# Fitting a nanobody to an OB-fold protein

How can one small binder suit a surface that is both oily and charged? This site, on an OB-fold nucleic acid binding domain-containing protein from a Deltaproteobacteria bacterium, mixes aromatic rings and leucines with lysines and acidic residues. Covering nonpolar groups is generally favorable, but taking water away from a neighboring charge is costly unless a polar partner takes its place.

The target sequence: MARFRLKGKVVRFDKKSDKKLAMVVMKDSENQRHIPVWTPMFSDKVSLFEFLEAWENNTQVQVEGWLNIQPDGRIMLRAYRVDIESHFPHFVD

The starting nanobody: QVQLQESGGGLVQPGGSLRLSCAASGSLSGFELFGWYRQAPGKQREQVATILRKGSAYYADSVKGRFTISRDNAKNTVYLQMNSLKPEDTAVYYCNAELFPSRGDYYDSWGQGTQVTVSS

Modelled complex:
Amino acid sequence: MARFRLKGKVVRFDKKSDKKLAMVVMKDSENQRHIPVWTPMFSDKVSLFEFLEAWENNTQVQVEGWLNIQPDGRIMLRAYRVDIESHFPHFVD
Amino acid sequence: QVQLQESGGGLVQPGGSLRLSCAASGSLSGFELFGWYRQAPGKQREQVATILRKGSAYYADSVKGRFTISRDNAKNTVYLQMNSLKPEDTAVYYCNAELFPSRGDYYDSWGQGTQVTVSS
Repeated sequence: MARFRLKGKVVRFDKKSDKKLAMVVMKDSENQRHIPVWTPMFSDKVSLFEFLEAWENNTQVQVEGWLNIQPDGRIMLRAYRVDIESHFPHFVD
Repeated sequence: QVQLQESGGGLVQPGGSLRLSCAASGSLSGFELFGWYRQAPGKQREQVATILRKGSAYYADSVKGRFTISRDNAKNTVYLQMNSLKPEDTAVYYCNAELFPSRGDYYDSWGQGTQVTVSS
């Protein structure tokens, strides 16, 4: 039940899962790291659509999601919410 | 609902080229994600290339640098230019559309497929 929040830009779309999930790679605005984030293709709070729209428009997004620690110690980030900065002049916490 | 019609498949020698076309008809509202998938006999269907309305594209590693996806929004047609073809590219190629209507949910549509055969 660990959560994450990430602000940055989508820099690529690398793959789409057979299970209606897709992976996008984001560049974190604070540390400039490339971070893979998994997103549902469609859900009531987040879909691949918002990430791809932001990518094509070169706009910043804020992503919230679940941080899952895999059995081998790898961290998987899965989004449950995305907000596109161009819809709000200033992000509100 | 969107209907998809593929064309341009055929037989070609290794190193040759083919251009696949996928004409879309019907309602195209909201967000569209168009792509090509392929399935060889005895293998799972795999994504080949995907393109968004403004031209941003994704390619499978196995085709990068050889295949180019493009779209003509005025004709609602998506193309796959396949260069430097190899026997491993032999498969049925399917056009796919994934749609996010402004009032509807998500849905997808598939073409019937076109055979590409690369024989040495």

Residues are numbered sequentially along each chain, without an antibody numbering scheme. Every structure here, and every gain, loss or unchanged outcome, is computed rather than measured. Each variant is built on the running best and compared with it, beginning with the starting nanobody.

## G104S

Replacing G104 with serine gives a nanobody predicted to bind more tightly. The starting design has no reliable placement on the target, whereas this variant settles with S104, in CDR3, just grazing target F42. So light a contact explains little, though serine may help by restricting a flexible loop. G104S is carried forward.

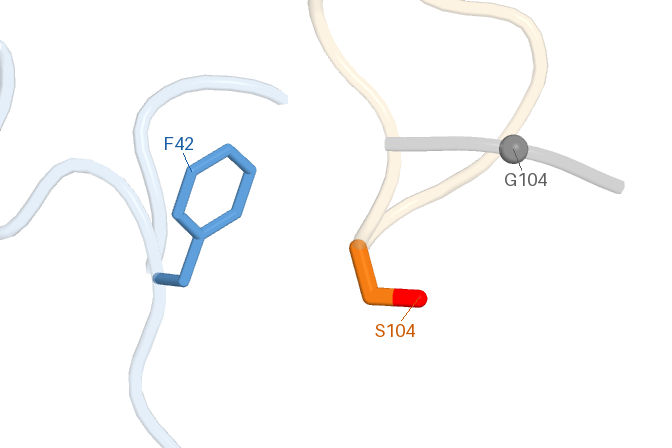
G104S near target F42, with the old binder laid onto the new pose, the old residue gray, the new one orange and the target blue. In every panel, a dashed line is a polar contact in that particular model; a bond that most other predictions lack is treated as absent in the text.

## L52V

With L52V in CDR2, predicted binding is about the same. Valine rests against target W55 and E56 as leucine does, although binder W110 loses contact with target K15. A smaller branched hydrophobe seems adequate at this stage, and the running best keeps leucine.

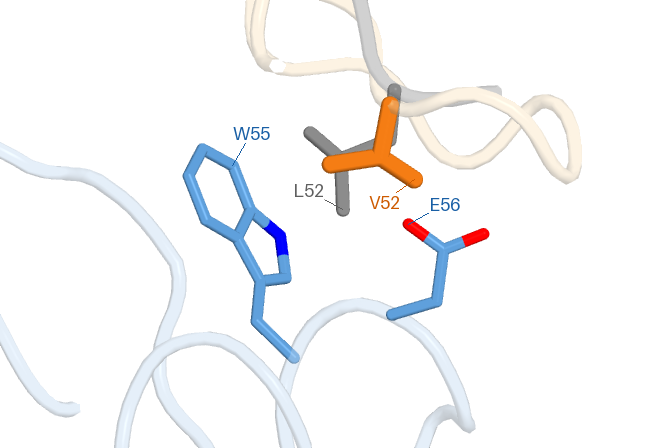
The binder's L52V beside target W55 and E56.

## K54Y, F100M and S102V

The variant combining K54Y, F100M and S102V is predicted to bind much more weakly and is dropped. Beforehand, binder K54 hydrogen-bonds to target E56 and N57, binder F100 lies against target L48, F49 and L52, and binder S102 brushes target F49. Afterward, the nanobody cannot be placed reliably. Losing an aromatic ring from a nonpolar patch is a plausible cause, but the replacements cannot be separated.

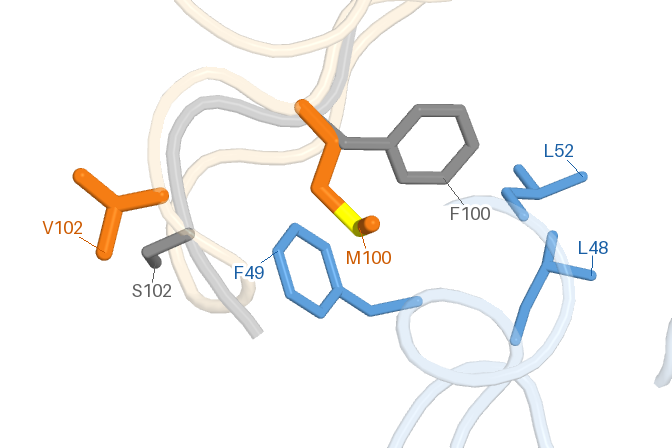
F100M and S102V laid onto the earlier pose, near target L48, F49 and L52.

## E32Y and S56N

Together, E32Y and S56N tighten predicted binding, and both stay. Neither residue at binder position 32 makes lasting contact. Binder S56 has no steady partner either, but the longer asparagine hydrogen-bonds to the backbone of target W55 and E56, a possible source of the gain. Elsewhere, binder L33 meets target L52, and binder Y106 hydrogen-bonds to target K15.

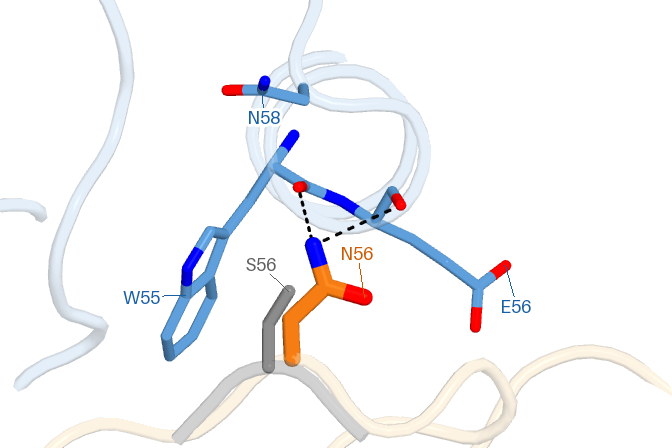
S56N beside target W55, E56 and N58.

## Y58T, D105K and D108E

With Y58T, D105K and D108E, the nanobody is predicted to bind more tightly and becomes the running best. Binder Y58 leans on target R12 and W55, while threonine instead touches target F13 and hydrogen-bonds to its backbone. Binder E108 keeps aspartate's salt bridge to target K15 and also reaches target K19. Binder position 105 only skims target F42 either way. A short hydroxyl-bearing side chain and a longer acid may both suit the region around this target strand.

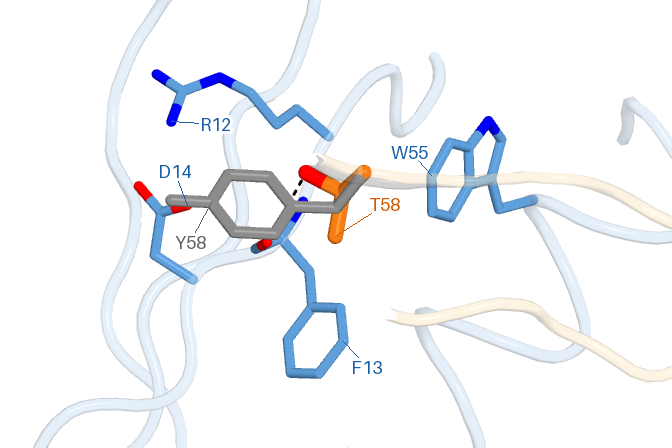
Y58T near target R12, F13, D14 and W55, with the old binder laid onto the new pose.

## G30R, Y32I and L99R

Adding G30R, Y32I and L99R yields a variant predicted to bind more tightly, so all are kept. None of the old residues holds a steady contact. Now binder R30 lies against target V92, binder R99 forms a salt bridge with target D93, and binder I32 nestles among target F49, L52, E53 and E56. Isoleucine largely takes over this helix surface from binder F31, so the benefit could reflect a better fit there, the new hold on the target's tail, or both.

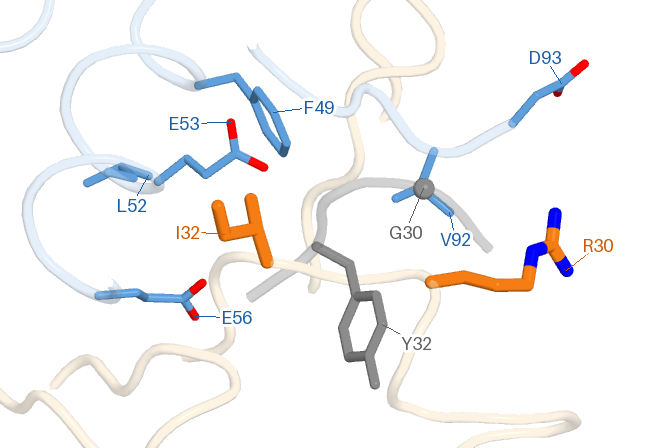
Y32I and G30R with target F49, L52, E53, E56, V92 and D93.

## L33H, P101Y and R103F

Predicted binding falls sharply with L33H, P101Y and R103F, which are discarded. In the running best, binder L33 touches target F13 and L52, and binder P101 touches target D93. Binder R103 stretches along the target's S43 to V46 loop, meets target F91 and pairs with target E50. The variant has no dependable pose, perhaps because it removes that charge pair while changing polarity and bulk elsewhere.

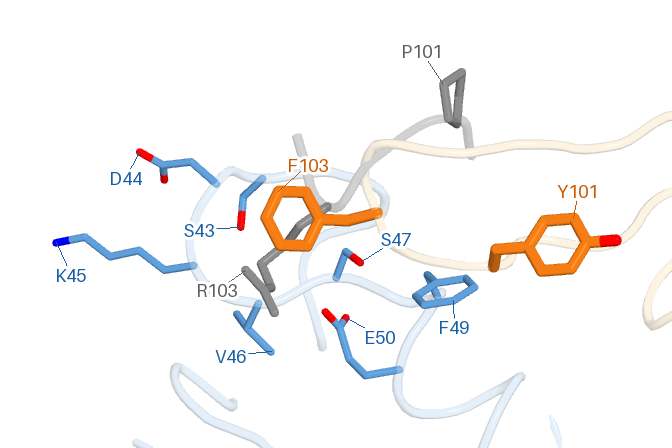
R103F and P101Y near target S43 to S47, F49 and E50.

## R103G

Carrying R103G alone, the nanobody is predicted to bind much more weakly. Glycine retains none of arginine's steady contacts, losing even the backbone hydrogen bond with target S43. This suggests that the long side chain, paired with target E50, also holds its own backbone in position. Arginine stays.

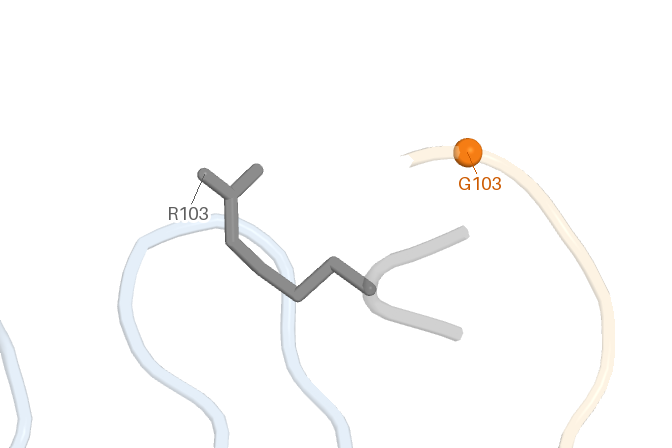
R103G, with the old binder laid onto the new pose and no target residue close enough to draw.

## L52Q

The L52Q replacement greatly weakens predicted binding and is not kept. Binder L52 sits against target L52, W55 and E56. Of these, glutamine keeps only W55, turning to hydrogen-bond with the backbone of target F13, and binder I32 and L33 also lose helix contacts. The new hydrogen bond apparently cannot repay the lost packing.

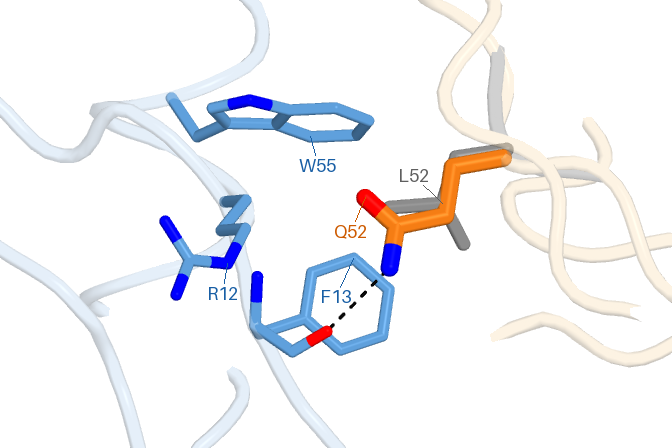
The binder's L52Q near target R12, F13 and W55, with the old binder laid onto the new pose.

## N56D, S104N and Y106S

A variant with N56D, S104N and Y106S is predicted to bind far more weakly and is set aside. Previously, binder N56 contacts target W55 and E56, binder S104 grazes target F42 to D44, and binder Y106 covers target M41 and F42. No convincing pose remains. Aspartate may be repelled by target E56, and serine probably cannot cover what tyrosine does.

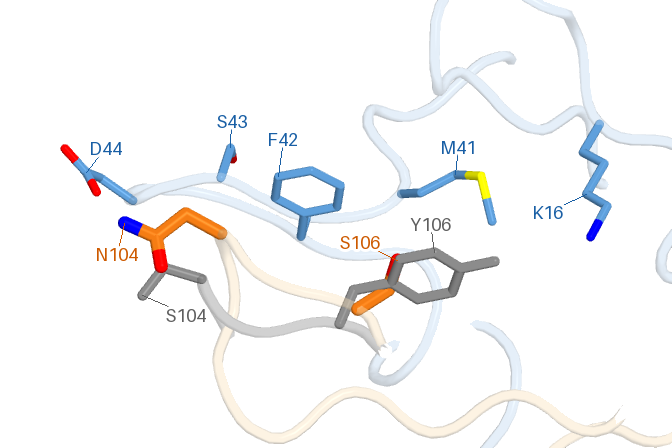
Y106S and S104N laid onto the earlier pose, near target K16 and M41 to D44.

## L52M

With L52M, the nanobody is predicted to bind more weakly, so leucine remains. Methionine touches the same target residues, L52, W55 and E56, but binder I32 loses target E56 and binder T58 loses target R12. Given the earlier tolerance of valine, this spot may prefer a compact, branched hydrophobe to a longer chain.

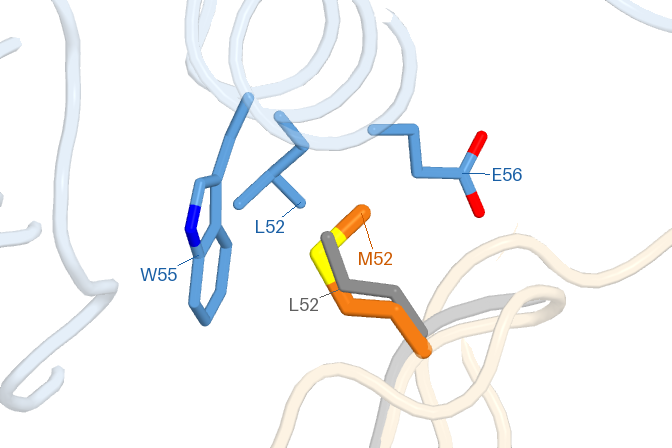
The binder's L52M against target L52, W55 and E56.

## T50V, P101A and K105R

Combining T50V, P101A and K105R lowers predicted affinity, leaving the running best unchanged. Binder positions 50 and 101 still touch target F13 and D93, respectively, while position 105 trades a glancing contact with target F42 for one with D93. Nearby, binder I32 loses target E53, and framework contacts rearrange around target D14 to K16. These mixed changes offer no clear explanation.

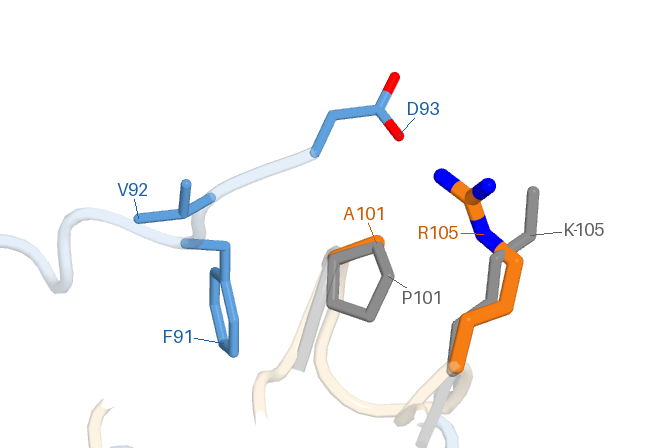
P101A and K105R near target F91, V92 and D93.

## I32L, T58M and F100L

The I32L, T58M and F100L variant is predicted to bind much more weakly and is rejected. The pose shifts, and binder L32 keeps target F49 and L52 but loses E53 and E56. Binder M58 lacks threonine's hydrogen bond to target F13, and binder L100 only skims the patch that phenylalanine covers. Being nonpolar is apparently no substitute for fitting.

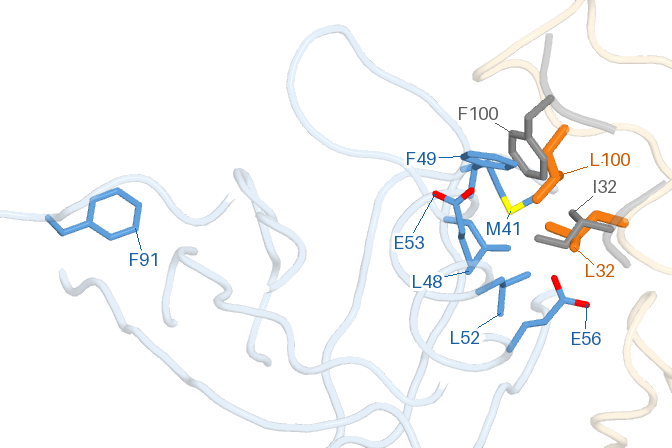
I32L and F100L with target M41, L48, F49, L52, E53, E56 and F91.

## N96D, S102P and Y106L

N96D, S102P and Y106L bring a large drop in predicted affinity and are left behind. Binder positions 96 and 102, previously marginal, gain a salt bridge to target K15 and contact with target F49, respectively. However, binder L106 keeps target M41 without F42, the pose moves, and binder I32, Q47 and T58 lose contacts. Disruption across the interface may outweigh the local gains.

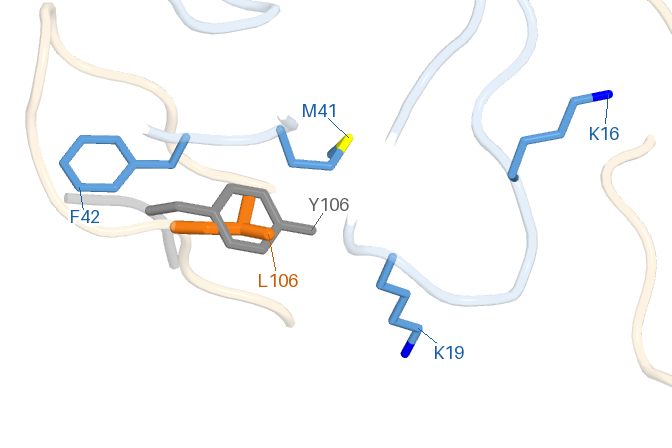
Y106L near target K16, K19, M41 and F42.

## R30H and R53Y

With R30H and R53Y, the design is predicted to bind far more weakly, so both arginines stay. Histidine gives up binder R30's contact with target V92. Tyrosine preserves binder R53's backbone hydrogen bond to target E56 but cannot form its salt bridge. Long, positive side chains probably suit these acidic surroundings, though neither replacement is tested alone.

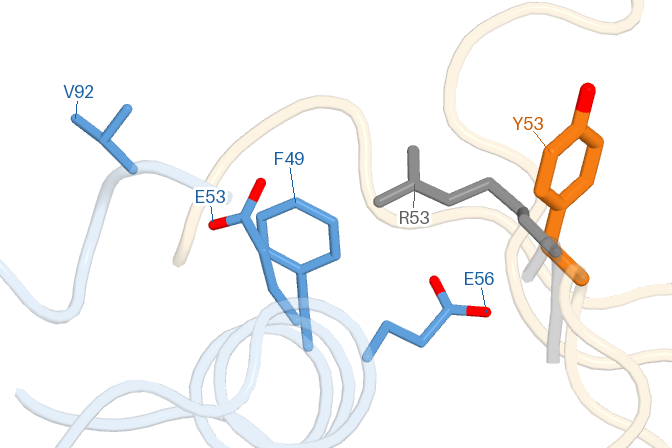
R53Y near target F49, E53, E56 and V92.

## F100L

On its own, F100L makes predicted binding much weaker and is not adopted. Leucine still touches target F49, but loses phenylalanine's contact with target L48 and its backbone hydrogen bond to target V92. The ring seems both to fill this patch and to position CDR3, consistent with the earlier variants that remove it.

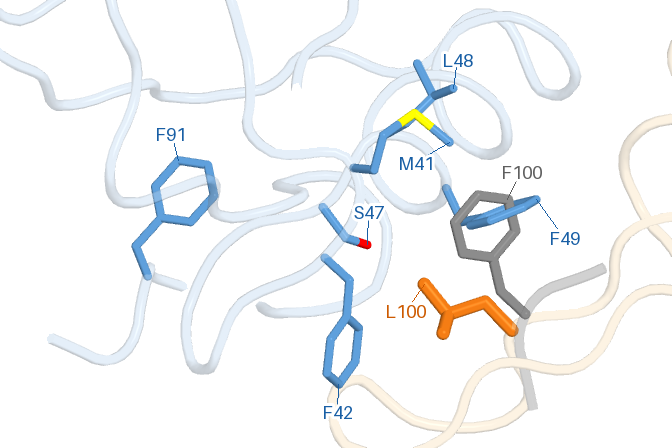
F100L among target M41, F42, S47, L48, F49 and F91.

## F34A and R99K

The variant with F34A and R99K is predicted to bind more tightly and becomes the running best. Binder position 34 has no lasting target contact before or after. Binder K99 touches target D93 without arginine's salt bridge, while binder R30 gains a hydrogen bond to that residue's backbone. The contacts do not clearly explain the gain, although removing a bulky ring might let the loops settle differently.

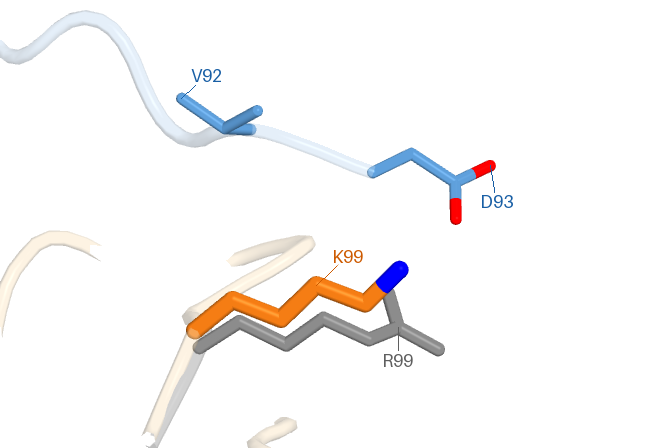
R99K beside target V92 and D93.

## The resulting design

The F34A and R99K variant is the overall best, with a confidently modelled interface, and is predicted to bind far more tightly than the start. Its net replacements are G30R, E32I, F34A, S56N, Y58T, L99K, G104S, D105K and D108E.

Its sequence: QVQLQESGGGLVQPGGSLRLSCAASGSLSRFILAGWYRQAPGKQREQVATILRKGNATYADSVKGRFTISRDNAKNTVYLQMNSLKPEDTAVYYCNAEKFPSRSKYYESWGQGTQVTVSS

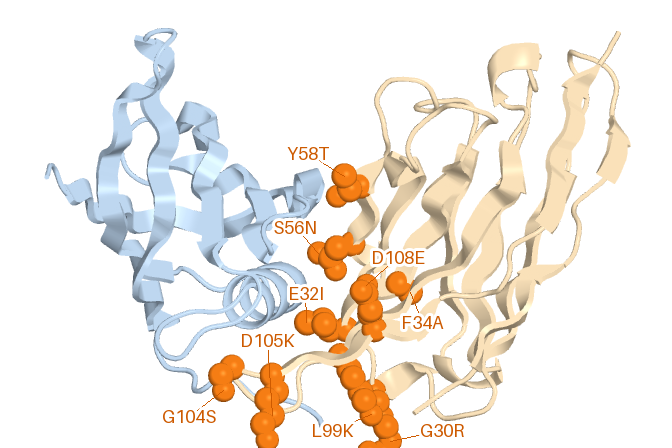
The final complex, with the target pale blue, the binder pale orange and side chains that differ from the start as orange spheres.

## What this target wants

The predictions most clearly favor three binder residues: an aromatic F100 against target L48 and F49, a long, positive R103 reaching along the loop to target E50, and a branched hydrophobe at position 52 beside target W55.

Grouped replacements give less direct support to binder I32 and a neutral, polar N56 on the helix, T58 bonding to the backbone of target F13, and Y106 over target M41 and F42. They also favor complementary charges: binder R53 at target E56, binder R30 and K99 near target D93, and binder E108 facing the target's lysines.

The predictions argue against shrinking binder F100 or R103, or putting a longer or polar chain at binder position 52. An added hydrogen bond or salt bridge is unlikely to help if it costs the packing around it.